Swapping residues in a nanobody against a bacterial EVE domain-containing protein

The target, an EVE domain-containing protein: MNYWLLKTEPEDYSFADLKQAGMDVWDGVRNRQAQKNIRAMSPGDQAFIYHTGNEKAIVGVAEIVSIPFSDPTDDQFHAVNVRAQHALPRPVTLKEIKEAPQFEKWALVRQPRLSVMPVSAKHWQQVIELSKE

The starting nanobody, numbered sequentially: QVQLVESGGGSVQAGGSLRLSCAASGSTFSTNNLGWYRQAPGKQRELVAAIYYGGITLYADFVKGRFTISRDNAKNTVYLQMNSLKPEDTAVYYCKAWKFTGSGFPRRGTYWGQGTQVTVSS

Co-folded model of the target and the binder:
């Protein structure tokens, strides 16, 4: 099982929109490194949903429920299906992640333009524990 | 604002067919992505099929070639032809419209229909 983080602009497609759809396609990913990450996903993997823009926070958890397949918006790229699982007890902000030294090398801190990234099992658990404080 | 109205649901024996329709009003239909979703009692809603603005279609794995999504822009209508129906296809079926992403323009919100019941008896 692998862990991921998916960024989305909440005015475009929020975690609440994903919850309403239940299971939906995560398409439109164009960045080369993000696409390598999409193509590495497997069914059963878990993902944080991160809201960009003014919110800048991890807000929820989803499950990857397909192997990678041709993106319907452009067949040069890949998409996956995702299923909403649950909101975090509270959002975990980018600010508090940047202030915590254990995350300093994580792509969420180092690569602000990367929209799909891996999360280590250790970082996953640390974010979950932060969401409970 | 967009209104979506589903029709064509009903009861059918296993192995039977139904054709769902979703008529849209209020905004430009031809530039929307359109989809069918379903929700069985006590279950999470799930994508069944989508047809994107450019005509590309996407189907959930459980469809396995049994359903076909299509659109008629002149009639502002999206269809779901459901063949070889199984009892596990019993659900409320919802139509959804949304604008595509990835062009640099803000996505406009998602619009849902009220749903139409499909019941498949064995």
């Amino acid at each position: 099982m692998n862990y991921w983080l998916l960024k989305t602009e909440p005015e475009d497609y929020s975690f609440a929109d994903l919850k309403q759809a239940g299971m939906d396609v995560w398409d439109g990913v164009r960045n080369r490194q993000a696409q390598k990450n999409i193509r590495a996903m497997s069914p059963g993997d878990q993902a944080f949903i991160y809201h960009t823009g003014n919110e800048k926070a991890i807000v929820g958890v989803a499950e990857i429920v397909s192997i990678p397949f041709s993106d319907p918006t452009d067949d040069q790229f890949h998409a996956v299906n995702v299923r909403a699982q649950h909101a975090l007890p509270r959002p975990v902000t980018l600010k508090e992640i940047k202030e915590a030294p254990q995350f300093e090398k994580w792509a969420l801190v180092r690569q602000p333009r990367l929209s799909v990234m891996p999360v280590s099992a250790k970082h996953w658990q640390q974010v979950i524990e932060l969401s409970k404080e | 604002q967009v209104q979506l109205v589903e029709s064509g649901g009903g009861s059918v024996q296993a192995g039977g067919s139904l054709r769902l329709s979703c008529a849209a009003s209020g905004s430009t239909f031809s530039t929307n992505n359109l989809g069918w979703y379903r929700q069985a009692p006590g279950k999470q809603r799930e994508l069944v099929a989508a047809i994107y603005y450019g005509g590309i279609t996407l189907y959930a794995d459980f469809v396995k070639g049994r359903f076909t999504i299509s659109r008629d822009n002149a009639k502002n209508t999206v269809y779901l032809q459901m063949n070889s129906l199984k009892p596990e296809d019993t659900a409320v079926y919802y139509c959804k419209a949304w604008k595509f992403t990835g062009s640099g323009f803000p996505r406009r919100g998602t619009y849902w229909g009220q749903g139409t019941q499909v019941t498949v008896s064995s």

None of these binders was made or tested, so every structure and binding effect is a prediction.

Binder Ile56 rests on target Pro72, while binder Asn32 and Trp98 make no steady target contact. Does the Asn32Leu, Ile56Val, Trp98Ser variant weaken or strengthen the association?

Prediction: It weakens it. Val56 still meets target Pro72, but the binder's framework loses contacts with target Met23 and Asp24, including a backbone hydrogen bond. The effect may be indirect, and no single swap can be blamed.

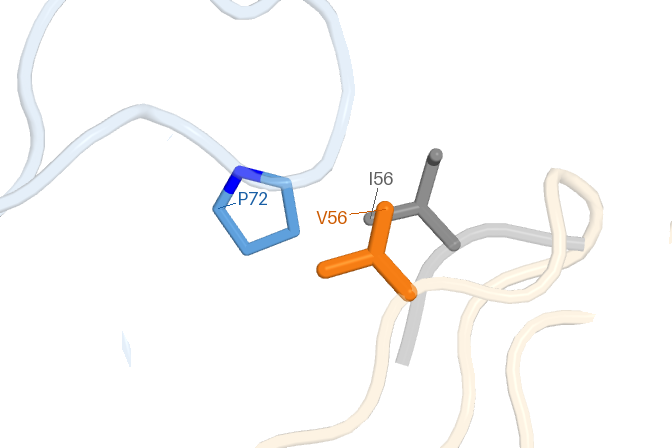
Ile56Val beside target Pro72, with the old side chain gray, the new one orange and the target blue. These views use one predicted model apiece and draw its polar contacts as dashes; the text goes by what most predictions agree on, which may be fewer bonds.

Binder Tyr52, in the CDR2 loop, hydrogen-bonds to target Asp27 and lies against Pro72 and Thr73. Plainly put, does Tyr52Ala help or harm binding?

Prediction: It harms it greatly. Alanine reaches only Pro72. Elsewhere, binder Phe100 finds target Arg30, but binder Trp112 loses its hydrogen bond to target Gln20. Tyrosine probably suits this spot because its ring covers one target loop while its hydroxyl reaches another.

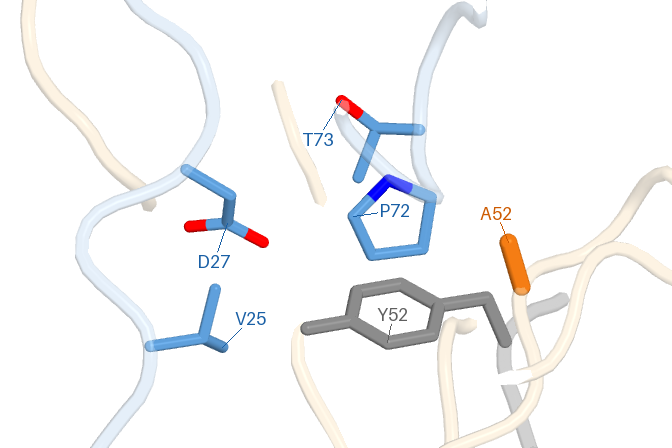
Tyr52Ala with target Asp27, Pro72 and Thr73.

In the binder's CDR3, Pro106 grazes target Asp12, while Arg107 contacts target Asp12 and Tyr13, with a backbone hydrogen bond to the former. Do Pro106Leu and Arg107Lys, together with Tyr52Asp, hurt or help binding?

Prediction: They hurt badly, and no reliable pose emerges. An aspartate replacing the ring might repel target Asp27, though its share is unknown.

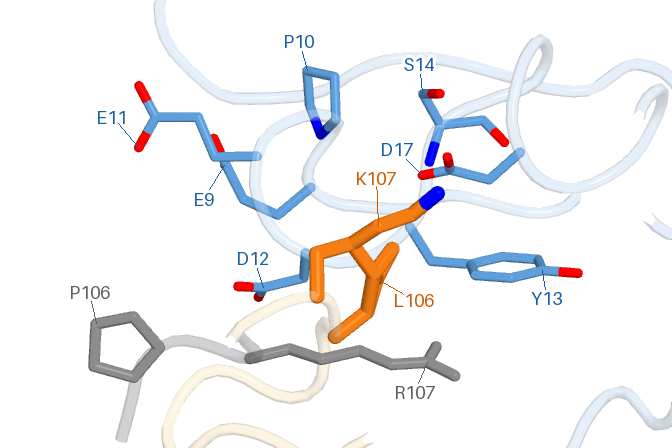
Arg107Lys and Pro106Leu, laid onto the parent's pose near target Asp12 and Tyr13.

Binder Leu58 sits on a hydrophobic patch of target Val25, Phe69 and Pro72. Assume Leu58Gln is introduced with Tyr52Ile and Pro106Tyr. Is binding expected to drop?

Prediction: Yes, steeply, and the binder cannot be placed with confidence. Losing the hydroxyl at 52 and putting a polar amide on that patch are both plausible causes.

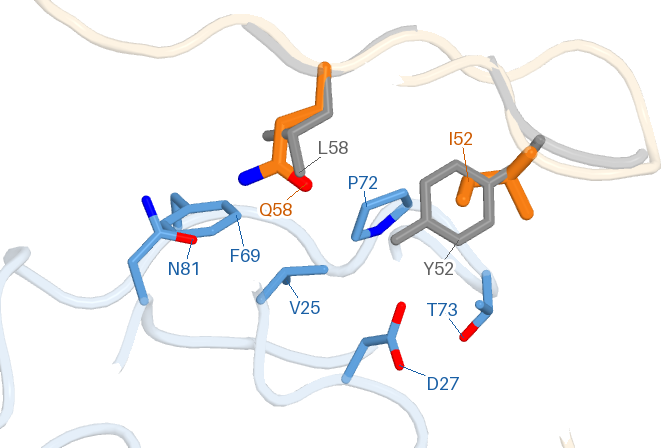
Tyr52Ile and Leu58Gln, laid onto the parent's pose near target Val25, Asp27, Phe69 and Pro72.

Binder Ile56 and Leu58 share target Pro72, and binder Arg107 meets target Asp12. Would Ile56Tyr, Leu58Arg and Arg107Met strengthen the grip?

Prediction: No, they weaken it sharply. The pose is too uncertain to read, but a charge on the hydrophobic patch may be costly.

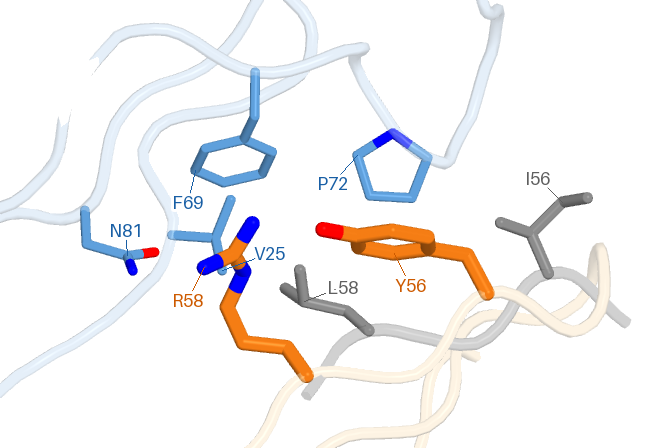
Leu58Arg and Ile56Tyr with target Val25, Phe69 and Pro72.

Does Ile56Trp alone, enlarging the side chain on target Pro72, cost us any binding?

Prediction: Yes, a great deal. Tryptophan keeps Pro72 and adds target Asp75, and binder Phe105 reaches target Thr8. These contacts do not explain the loss.

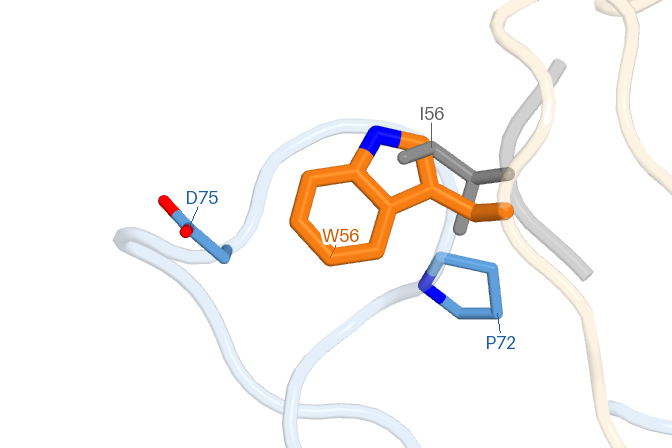
Ile56Trp with target Pro72 and Asp75.

Binder Phe105, in CDR3, has no steady partner on the target. Does Phe105Tyr weaken or strengthen the association?

Prediction: It strengthens it, and this variant becomes the parent sequence. Tyr105 leans on target Lys7. The only addition is a hydroxyl, which may make the ring a better match for polar surroundings.

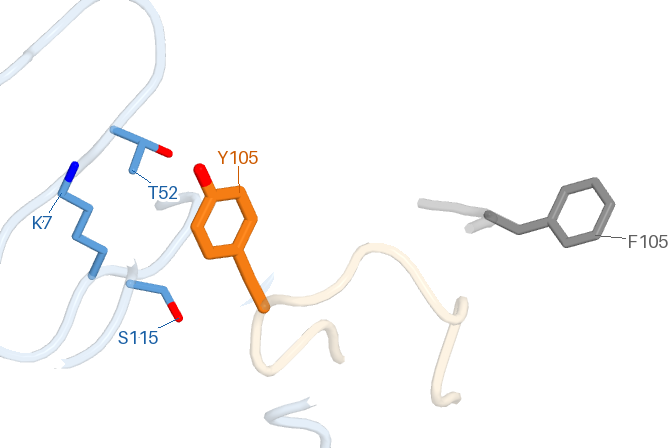
Phe105Tyr near target Lys7, Thr52 and Ser115, with the old binder laid onto the new pose.

Binder Arg107 now only brushes target Asp12, binder Gly109 has no steady contact, and Leu58 is the binder's cover for the hydrophobic patch. Do Leu58Lys, Arg107Lys and Gly109His help or harm binding?

Prediction: They harm it severely, leaving no trustworthy pose. A polar replacement for Leu58 again accompanies a large loss, although never in isolation.

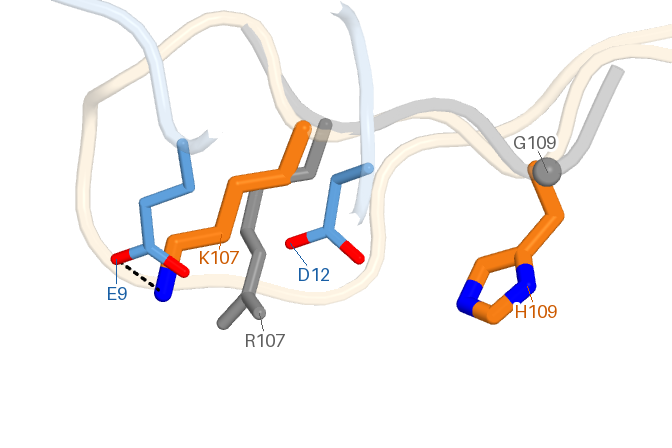
Arg107Lys and Gly109His with target Glu9 and Asp12.

Binder Lys96 forms a salt bridge with target Asp24, while binder Ile56 and Tyr105 touch target Pro72 and Lys7 respectively. Do Ile56Val, Lys96Arg and Tyr105Gly hurt or help binding?

Prediction: They help, and all three enter the parent sequence. Val56 keeps Pro72, Arg96 keeps the salt bridge, and Gly105 skims target Asp27 and Gly28. Arginine may pair better with the carboxylate, or glycine may let CDR3 settle closer; the credit cannot be divided.

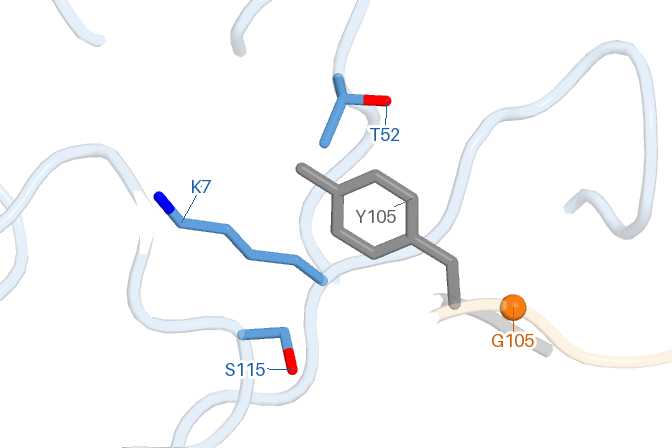
Tyr105Gly with target Lys7, Thr52 and Ser115.

Binder Thr110, late in CDR3, makes glancing contact with Asp17 on a target helix. Assume Thr110Pro is introduced. Is binding expected to drop?

Prediction: No, it stays about level, and the swap is not kept. Proline has no steady contact, while binder Leu47 picks up target Val25. The threonine probably contributes little.

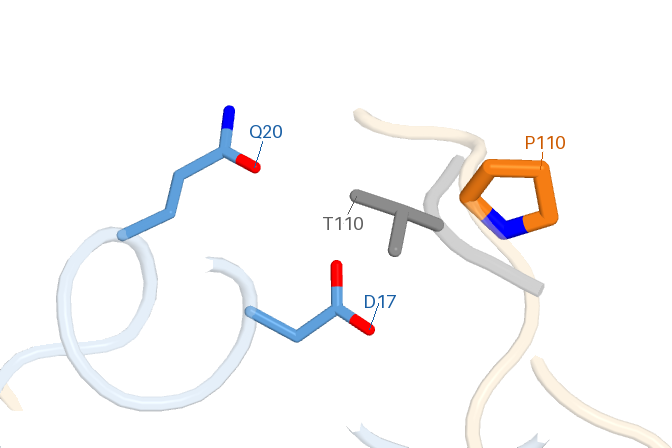
Thr110Pro with target Asp17 and Gln20.

Binder Gly54 and Thr101 lack steady contacts, and binder Gly105 just reaches target Asp27 and Gly28. Would Gly54Lys, Thr101Lys and Gly105Tyr strengthen the grip?

Prediction: No, binding stays roughly where it was, and the parent sequence stands. Neither lysine finds a partner. Tyr105 lies along target Lys7, Thr8 and Glu9, but binder Ser103 leaves target Arg30, so gains and losses may cancel.

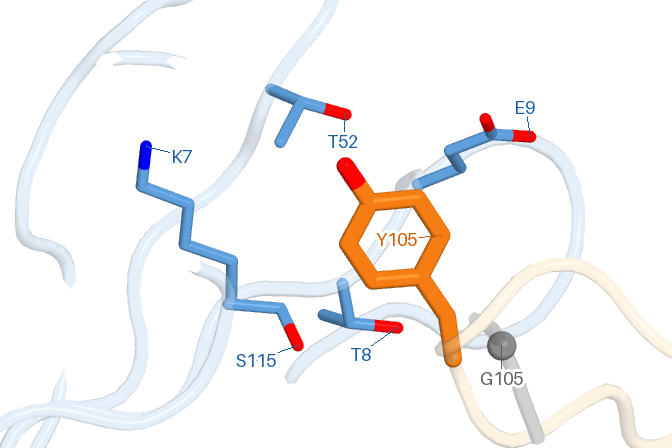
Gly105Tyr with target Lys7, Thr8 and Glu9.

Binder Gly104 shares a backbone hydrogen bond with target Gly28, binder Pro106 nestles against target Tyr13 and Trp26, and binder Thr110 grazes target Asp17. Do Gly104Arg, Pro106Gly and Thr110Leu cost us anything?

Prediction: No, binding holds, though the parent sequence is retained. Arg104 meets target Ser115 instead, Gly106 only brushes target Asp12 and Tyr13, and Leu110 covers Tyr13 and Asp17. Leucine may replace some of the proline's packing.

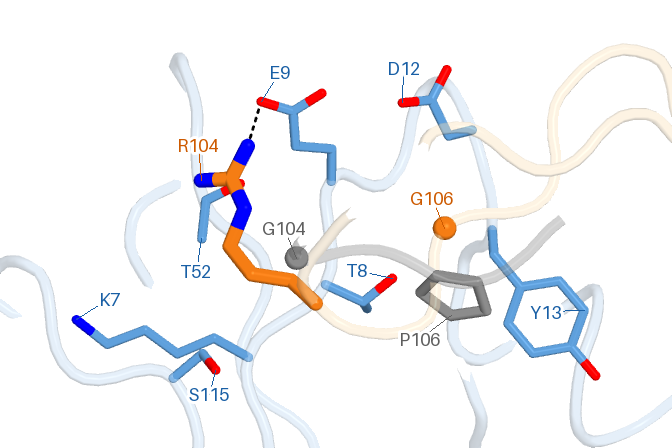
Gly104Arg and Pro106Gly with target Asp12, Tyr13 and Ser115.

Binder Thr101, Gly105 and Gly109 make little or no steady target contact. Does the Thr101Lys, Gly105Tyr, Gly109Lys variant weaken or strengthen the association?

Prediction: It weakens it greatly, despite a salt bridge from Lys101 to target Asp12 and the tyrosine's return to target Lys7, Thr8 and Glu9. Lys109 hardly reaches Asp12. The other two swaps were tolerated alongside Gly54Lys, so suspicion falls on position 109, where the loop may need glycine's flexibility.

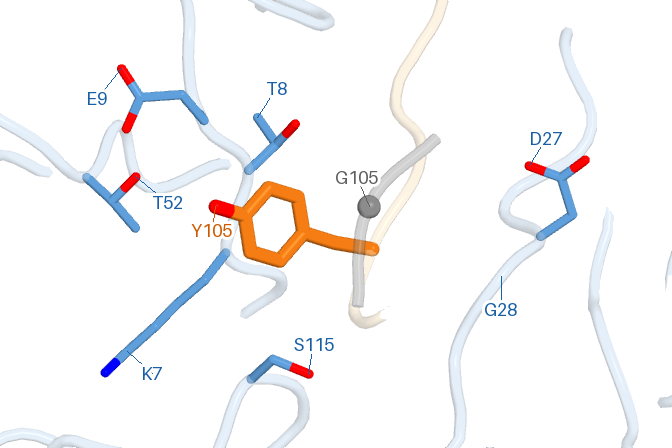
Gly105Tyr with target Lys7, Thr8, Glu9, Asp27 and Gly28.

Binder Pro106 lies against the aromatic target residues Tyr13 and Trp26. Does Pro106Glu alone help or harm binding?

Prediction: It harms it badly. The binder shifts, Glu106 merely grazes target Ser115, and contacts with target Met23, Gly28 and Arg30 are lost. Since glycine was tolerated here alongside other swaps, the cause may be uncompensated packing or a negative charge near an acidic target loop.

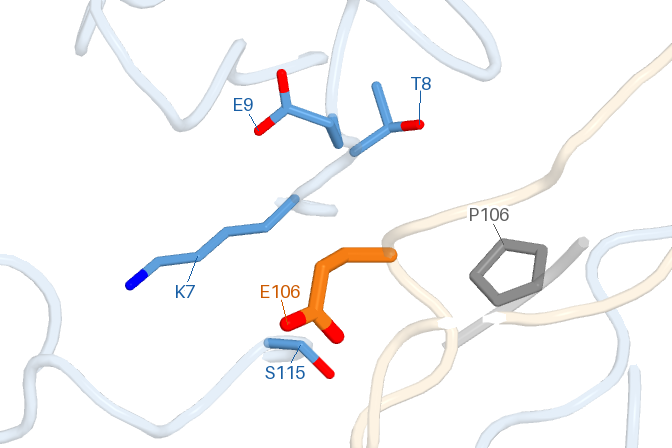
Pro106Glu near target Lys7, Glu9 and Ser115, with the old binder laid onto the new pose.

Binder Gly105 and Thr110 touch the target lightly, and binder Gly109 has no steady partner. Do Gly105Tyr, Gly109Lys and Thr110Pro hurt or help binding?

Prediction: They hurt severely. Tyr105 packs broadly around target Lys7, Pro110 meets target Asp17, and Lys109 gains a salt bridge to Asp17 and a backbone bond to target Asp12. Yet backbone bonds to target Met23 and Gly28 disappear. Losing Gly109 is again the likeliest cause, perhaps by reshaping the loop.

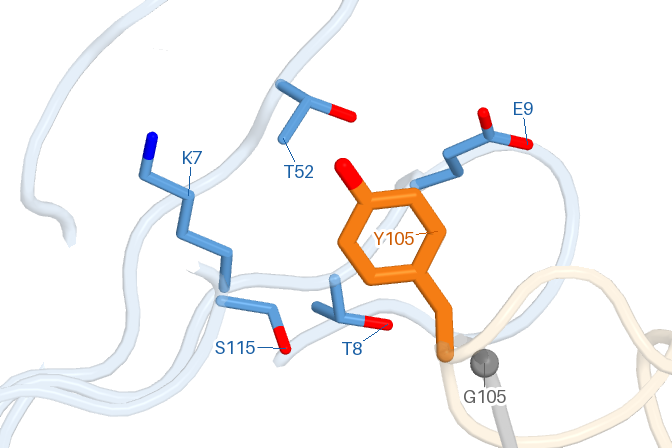
Gly105Tyr with target Lys7, Thr8, Glu9, Thr52 and Ser115.

The best design carries Ile56Val, Lys96Arg and Phe105Gly relative to the start, and is predicted to bind far better, with a confidently modelled interface.

Its sequence: QVQLVESGGGSVQAGGSLRLSCAASGSTFSTNNLGWYRQAPGKQRELVAAIYYGGVTLYADFVKGRFTISRDNAKNTVYLQMNSLKPEDTAVYYCRAWKFTGSGGPRRGTYWGQGTQVTVSS

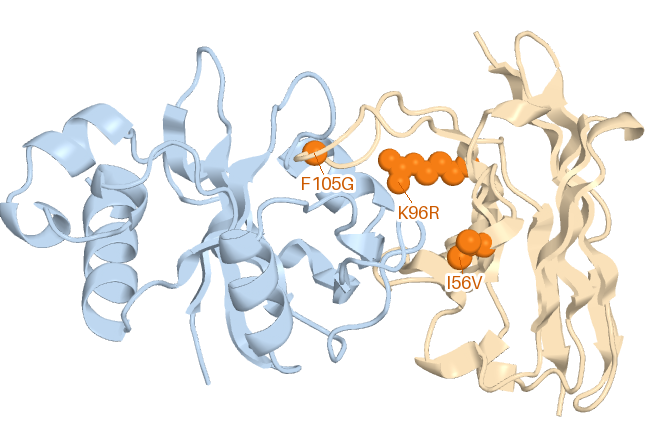
The final complex, target pale blue and binder pale orange, with side chains changed from the start as orange spheres.

The predictions favor a binder whose framework (Tyr37, Gln44 to Leu47, and Trp112) holds target Gln20 to Asp24, with backbone bonds to Met23, supported by a positive side chain at binder position 96 facing Asp24. In CDR2 they favor tyrosine at 52, a modest aliphatic residue at 56 and hydrophobic leucine at 58. In CDR3 they favor nonpolar packing on target Tyr13, as Pro106 supplies, glycine or tyrosine at 105, and probably glycine at 109. They disfavor removing the ring at 52, tryptophan at 56, glutamate at 106 and, less certainly, polar residues at 58 and new loop contacts gained at the expense of existing backbone bonds.